# Mutating a nanobody against an N-acetyltransferase

A phenylalanine sits in a loop of the target, an N-acetyltransferase, just ahead of a helix. Its ring belongs to a site that also includes a stretch of strand and a glycine-rich loop. The binder is a nanobody (VHH).

Target sequence: MALRVADNPGKSRFEIFDAAEEGGAEEVAGFAEYHLYRDQIAFIHTEVDPRFGGRGLGGALARAALDAARERELAVLPFCPFIRGWIGKHPEYVDLVPEGERPRFGF

Starting nanobody: QLQLVESGGGLVQAGGSLRLSCTASGSSYDMGWFRQGPGKEREFVAYIIRIGNNAYYADSVKGRFTISRDNAKNTLYLQMNSLKSEDTAVYYCAAYKVSGDDATTVWGKGTRVTVSS

Co-folded model of the target and the binder:
Amino acid sequence: MALRVADNPGKSRFEIFDAAEEGGAEEVAGFAEYHLYRDQIAFIHTEVDPRFGGRGLGGALARAALDAARERELAVLPFCPFIRGWIGKHPEYVDLVPEGERPRFGF
Amino acid sequence: QLQLVESGGGLVQAGGSLRLSCTASGSSYDMGWFRQGPGKEREFVAYIIRIGNNAYYADSVKGRFTISRDNAKNTLYLQMNSLKSEDTAVYYCAAYKVSGDDATTVWGKGTRVTVSS
């Protein structure tokens, strides 16, 4: 199963798609909404559609969004509790959060 | 099981103020306010992290709106000052649940705010 995550800057969110069976339309299964400031990206709202729950989509979405932020040299402000919790479980991503902001998010 | 009940919406003239309340049936959640104006998609307004009650605001409301919470009453507030016609919207309280890789938002029913010029 190939999970596809794409940036949708028109809606200011990363979207994860779960491909339908052969011949079916691709569907947005979840998203991570963000707000960009200069060299920072604030993640403010994350949802995974319950129809697609239990498939690891939330984790894949978080990893892809955070990896994209690192590639773009953006500092991360994880206001969204899902991405903040995911970073807590994957502490190799804490360096994306500015050192002075870490106490604000419980790092 | 978590339920959110908003109140405080109404009709107000531009430049005026309103205070919205949202009472939660449980505690210990990050919470926020969103709004949906006529013909628009729902947009973020303000967010408050449970740890330290740190707040974050959309640029369009910064300096005019203040989010706060009273943990003893399980109540989230949005103080809206210097209201403008573009603030007209249904305002929704949100609370966030995270379970494994699932992210779920619990929404209130919304409270309507109309700002007349």

Every verdict on binding here comes from a predicted interface, so structures and outcomes alike are computed, not measured. Numbering is sequential along each chain rather than by an antibody scheme. Each candidate is made from, and compared with, the best design so far, called the template.

## N to S at position 54

With N to S at position 54, predicted binding is stronger, and this candidate becomes the template. The asparagine only rests against target R104, whereas serine also hydrogen-bonds to it. Elsewhere, binder T105 gains packing and a hydrogen bond with target E47. Both additions may contribute.

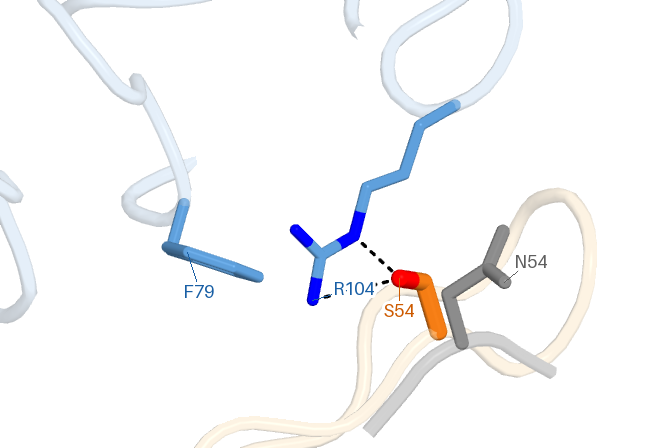
N to S at position 54 beside target F79 and R104, with the old side chain gray, the new one orange and target residues blue. In every panel, a dashed line is a polar contact in that particular model; some don't hold up in repeat predictions, and the text doesn't count them.

## A to T at position 55

Changing A to T at position 55 leaves computed binding level, so alanine stays. Both residues hydrogen-bond to target R104 through their backbone, which probably makes the side chain secondary.

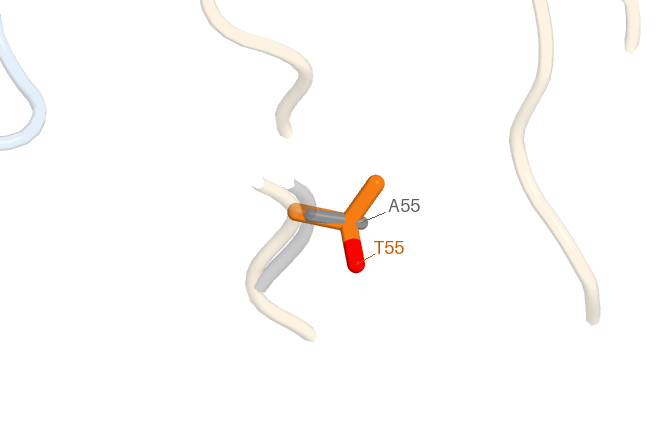
A to T at position 55, with no target residue near enough to draw.

## S to D at position 54

The candidate with S to D at position 54 ranks alongside the template and is not kept. Aspartate still lies against target R104, replacing serine's hydrogen bond with a salt bridge. The cost of stripping water from the charges may offset their attraction.

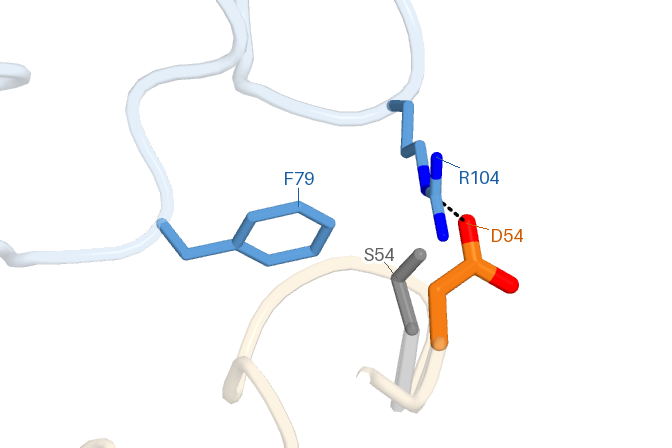
S to D at position 54, with target F79 and R104.

## I to L at position 49

For I to L at position 49, the predicted effect is neutral, and the template stands. Both isomers touch target F79 and F105, while leucine trades target R84 for R104, apparently an even exchange.

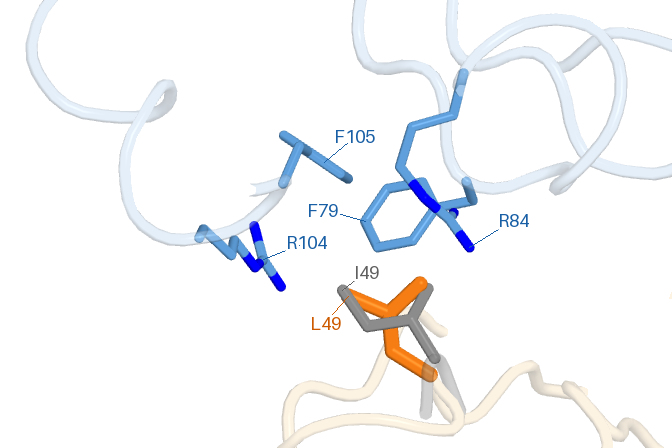
I to L at position 49 among target F79, R84, R104 and F105.

## V to L at position 98

Mutating V to L at position 98 sends computed binding down. Valine meets target P81 and F82, but leucine reaches only F82. Binder Y47 picks up target P81, while binder T105 loses its hold on target E47. The longer side chain may be nudging the binder loop out of place.

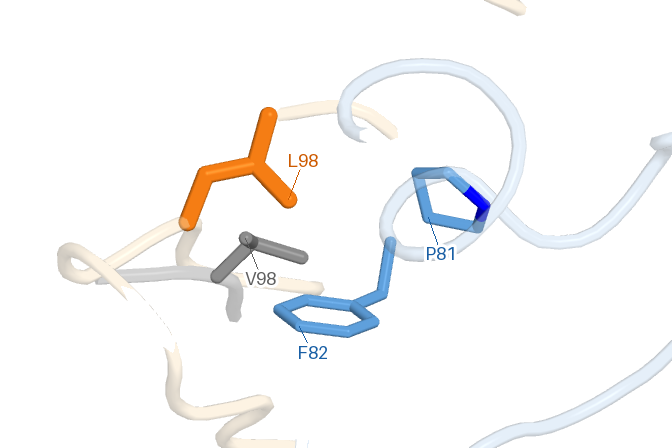
V to L at position 98, with target P81 and F82.

## Y to D at position 96

With Y to D at position 96, predicted binding is about the same, so tyrosine remains. Tyrosine lies against target H45 and P81. Aspartate keeps the P81 contact and hydrogen-bonds to H45, but binder W107 loses touch with that histidine. The gain and losses plausibly cancel.

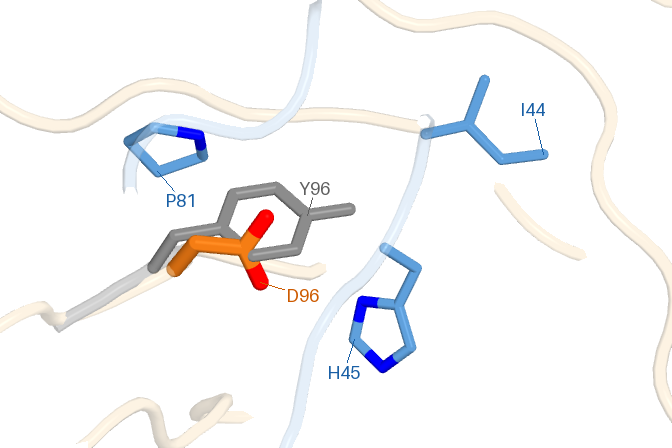
Y to D at position 96 near target I44, H45 and P81.

## I to L at position 51

The mutation I to L at position 51 ties with the template in silico and is set aside. Isoleucine grazes target R104, and leucine only brushes R104 and G106. Such marginal contact probably leaves little to gain or lose.

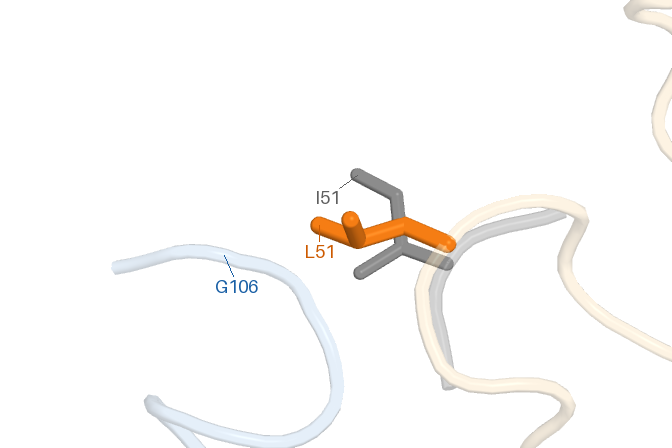
I to L at position 51 beside target G106.

## T to K at position 105

After T to K at position 105, predicted binding is far weaker. Threonine hydrogen-bonds to target H45 and E47 and sits against the latter. Lysine could in principle pair with that glutamate, but this candidate cannot be placed reliably on the target. Perhaps the spot needs a short side chain with a hydroxyl.

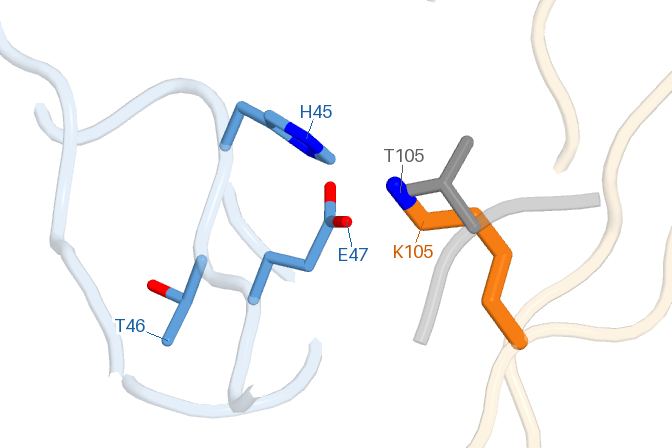
T to K at position 105, with target H45, T46 and E47.

## S to W at position 54

A candidate carrying S to W at position 54 underperforms in silico. Its binding geometry is uncertain, so no new contacts can be assigned. The bulky ring may not fit where serine hydrogen-bonds to target R104.

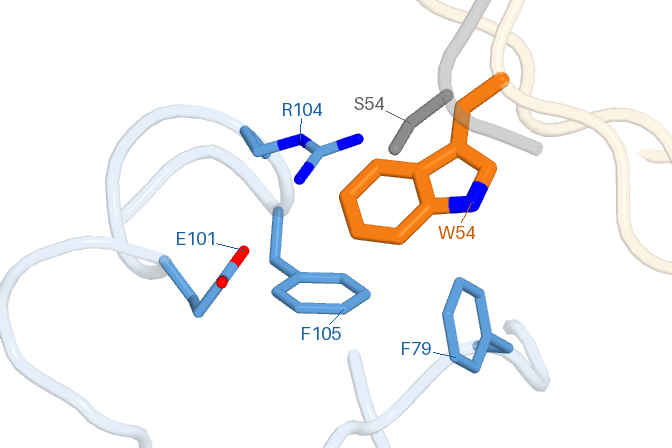
S to W at position 54 near target F79, E101, R104 and F105.

## D to W at position 30

For D to W at position 30, the predicted effect is strongly negative. Aspartate touches target P81 and forms a salt bridge with target R84, while the tryptophan candidate has no dependable modelled arrangement. Lost charge, added bulk or both could be responsible.

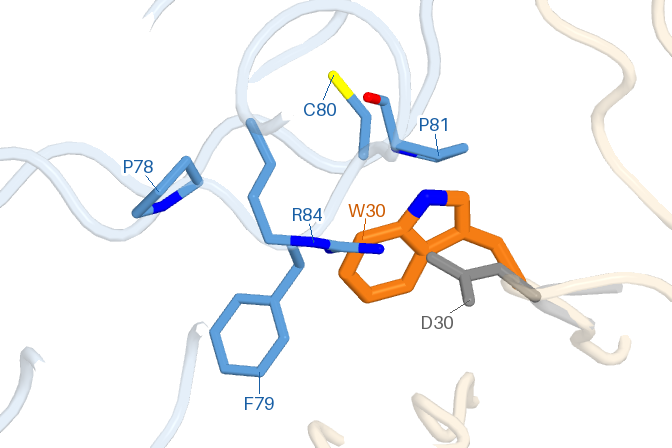
D to W at position 30, laid onto the earlier design's pose, with target P78, F79, C80, P81 and R84.

## D to E at position 102

Changing D to E at position 102 makes no clear difference to computed binding, and the template is retained. Aspartate hydrogen-bonds to the backbone of target G54, whereas glutamate leans on target G53. That hydrogen bond therefore seems replaceable.

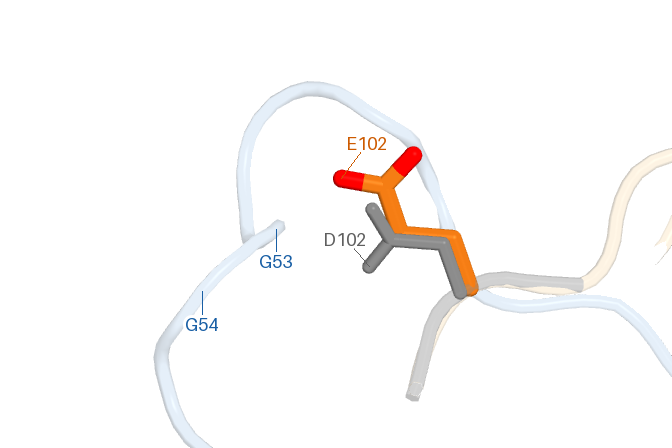
D to E at position 102 beside target G53 and G54.

## Y to W at position 56

With Y to W at position 56, the candidate ranks lower. Both rings hydrogen-bond to target H35 and touch A42 and F79. Tryptophan, however, gives up packing against target H35 and I44 for Y37 and L77, suggesting that tyrosine better matches this strand surface.

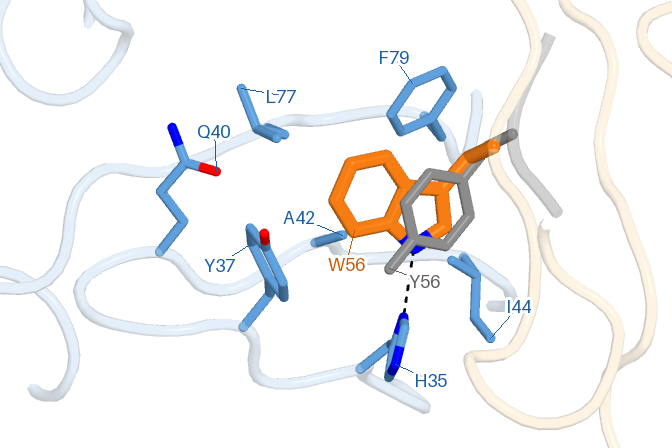
Y to W at position 56 among target H35, Y37, Q40, A42, I44, L77 and F79.

## I to M at position 49

On mutating I to M at position 49, computed binding goes up sharply, and methionine joins S54 in the template. Both side chains touch target F79, R84 and F105, so the contacts alone do not explain the gain. Flexible, unbranched methionine may settle against the two rings better than isoleucine or leucine can.

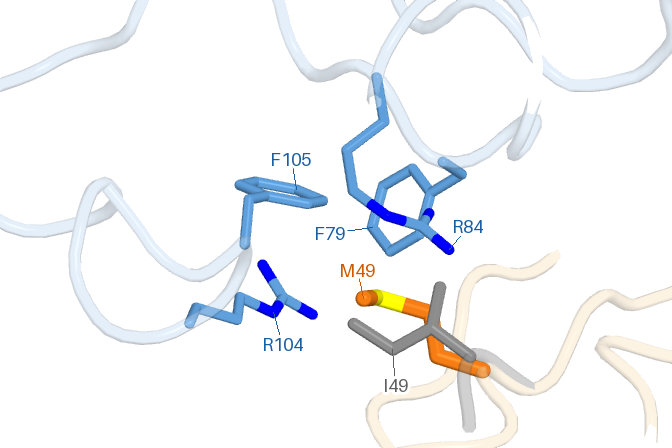
I to M at position 49 among target F79, R84, R104 and F105.

## T to D at position 105

The candidate with T to D at position 105 ranks far lower. Threonine's hydrogen bonds to target H45 and E47 give way to a complex too uncertain to interpret. Repulsion from E47 is possible, but lysine also fares badly, so losing threonine's particular fit is the simpler inference.

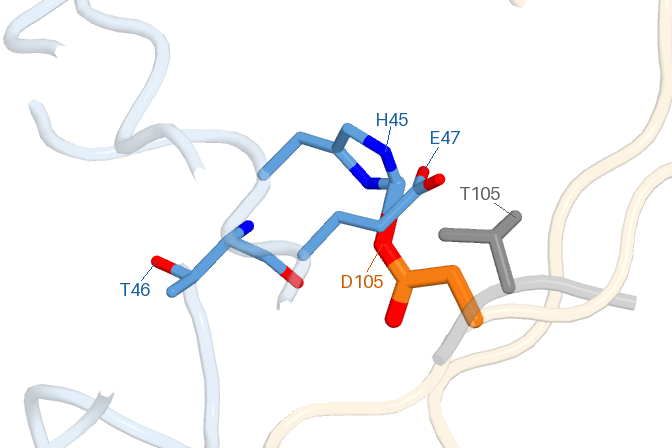
T to D at position 105, with target H45, T46 and E47.

## V to A at position 98

Following V to A at position 98, predicted binding is weaker. Alanine still touches target P81 and F82, yet binder D101 loses its hydrogen bonds to the backbone of target G56, L57 and G58. Since leucine also disturbs contacts elsewhere, valine may be the size that keeps this binder loop aligned.

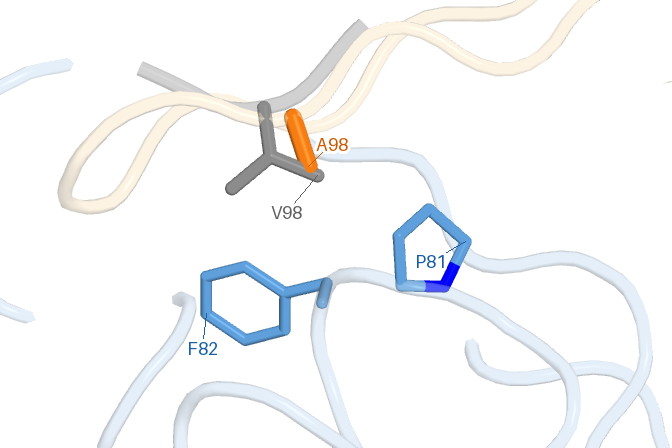
V to A at position 98, with target P81 and F82.

## Y to A at position 47 and D to F at position 102

A candidate combining Y to A at position 47 with D to F at position 102 greatly outperforms the template in silico, and both mutations are carried forward. Tyrosine touches target I44, F79 and C80 and hydrogen-bonds to the F79 backbone, while alanine makes no lasting contact. At position 102, aspartate by now only skims target G53, G54 and F82, whereas phenylalanine rests on P50 and G53.

Binder Y96 also gains a hydrogen bond to the backbone of target I44, and binder D101 loses its bond to target G56. Proline and glycine offer surfaces that suit a ring, and removing tyrosine may let the interface resettle. Neither mutation is tested alone, so the credit cannot be divided.

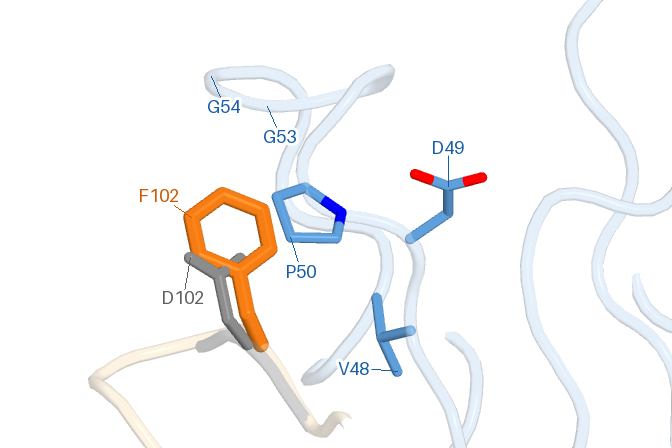
D to F at position 102 near target V48, D49, P50, G53 and G54.

## S to R at position 54

With S to R at position 54, computed binding drops steeply. Arginine touches target F79 and R104 and forms a salt bridge with target E101, while binder F44 gains contact with target H35. But serine's hydrogen bond is gone, and a positive charge now sits close to R104. Repulsion and bulk probably outweigh the added contacts.

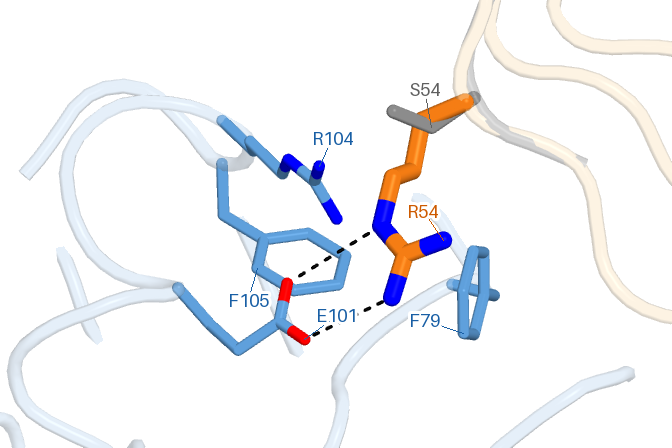
S to R at position 54 near target F79, E101, R104 and F105.

## Y to V at position 96

The mutation Y to V at position 96 has a large negative predicted effect. In this template, tyrosine hydrogen-bonds to the backbone of target I44 and lies against H45 and P81. The valine candidate yields no trustworthy placement. Aspartate's tolerance in an earlier template suggests that hydrogen bonding, which valine's side chain cannot offer, may matter here.

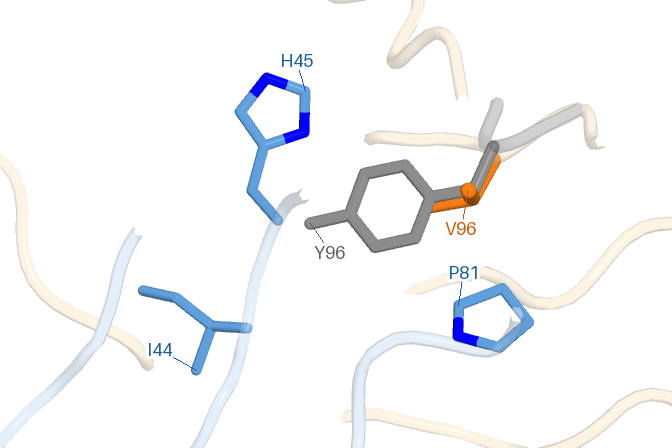
Y to V at position 96 near target I44, H45 and P81.

## A to L at position 103 and T to I at position 104

Pairing A to L at position 103 with T to I at position 104 makes predicted binding much weaker. Leucine keeps alanine's contacts with target T46 and F82 but loses E47 and the backbone-to-backbone hydrogen bond with V48. Isoleucine does not maintain threonine's contact with target P50.

Binder D101 also loses its bonds to the backbone of target L57 and G58, binder Y96 switches its hydrogen bond from target I44 to H45, and binder M49 gains contact with target R104. Extra bulk may displace the binder loop, though either mutation could be the cause.

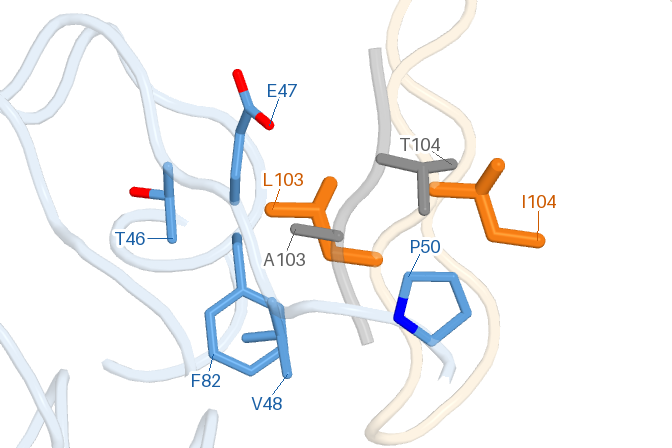
A to L at position 103 and T to I at position 104, with target T46, E47, V48, P50 and F82.

## The final design

The best design overall carries Y to A at position 47, I to M at position 49, N to S at position 54 and D to F at position 102. It ranks far higher than the starting nanobody, and its interface is predicted with confidence.

Final sequence: QLQLVESGGGLVQAGGSLRLSCTASGSSYDMGWFRQGPGKEREFVAAIMRIGNSAYYADSVKGRFTISRDNAKNTLYLQMNSLKSEDTAVYYCAAYKVSGDFATTVWGKGTRVTVSS

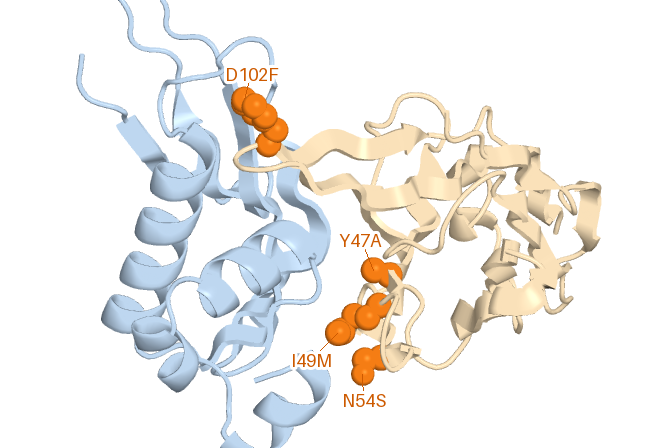
The whole final complex, with the target pale blue, the binder pale orange and side chains that differ from the start as orange spheres.

## What this target wants from a binder

Around target F79, the predictions favor a flexible hydrophobic methionine at binder position 49 and tyrosine over tryptophan at 56. Beside target R104, they favor serine or aspartate at 54 and penalize bulky tryptophan and positive arginine. The target helix bearing P81, F82 and R84 is best met by binder valine at 98 and a salt-bridging aspartate at 30.

Along the target strand from I44 to V48, the predictions favor a hydrogen-bonding side chain at binder position 96 and threonine at 105, where neither charged replacement is tolerated. Binder F34, F44 and W107 add aromatic packing there, and binder D101 bonds to the backbone of target L57, G58 and G59, though none of these is varied. Phenylalanine at binder position 102, facing target P50 and G53, is favored in combination with alanine at 47.

Finally, the predictions argue against resizing binder V98 or enlarging binder A103 and T104 together. Those mutations cost modelled hydrogen bonds elsewhere in the same binder loop, so a candidate is best judged across its whole interface.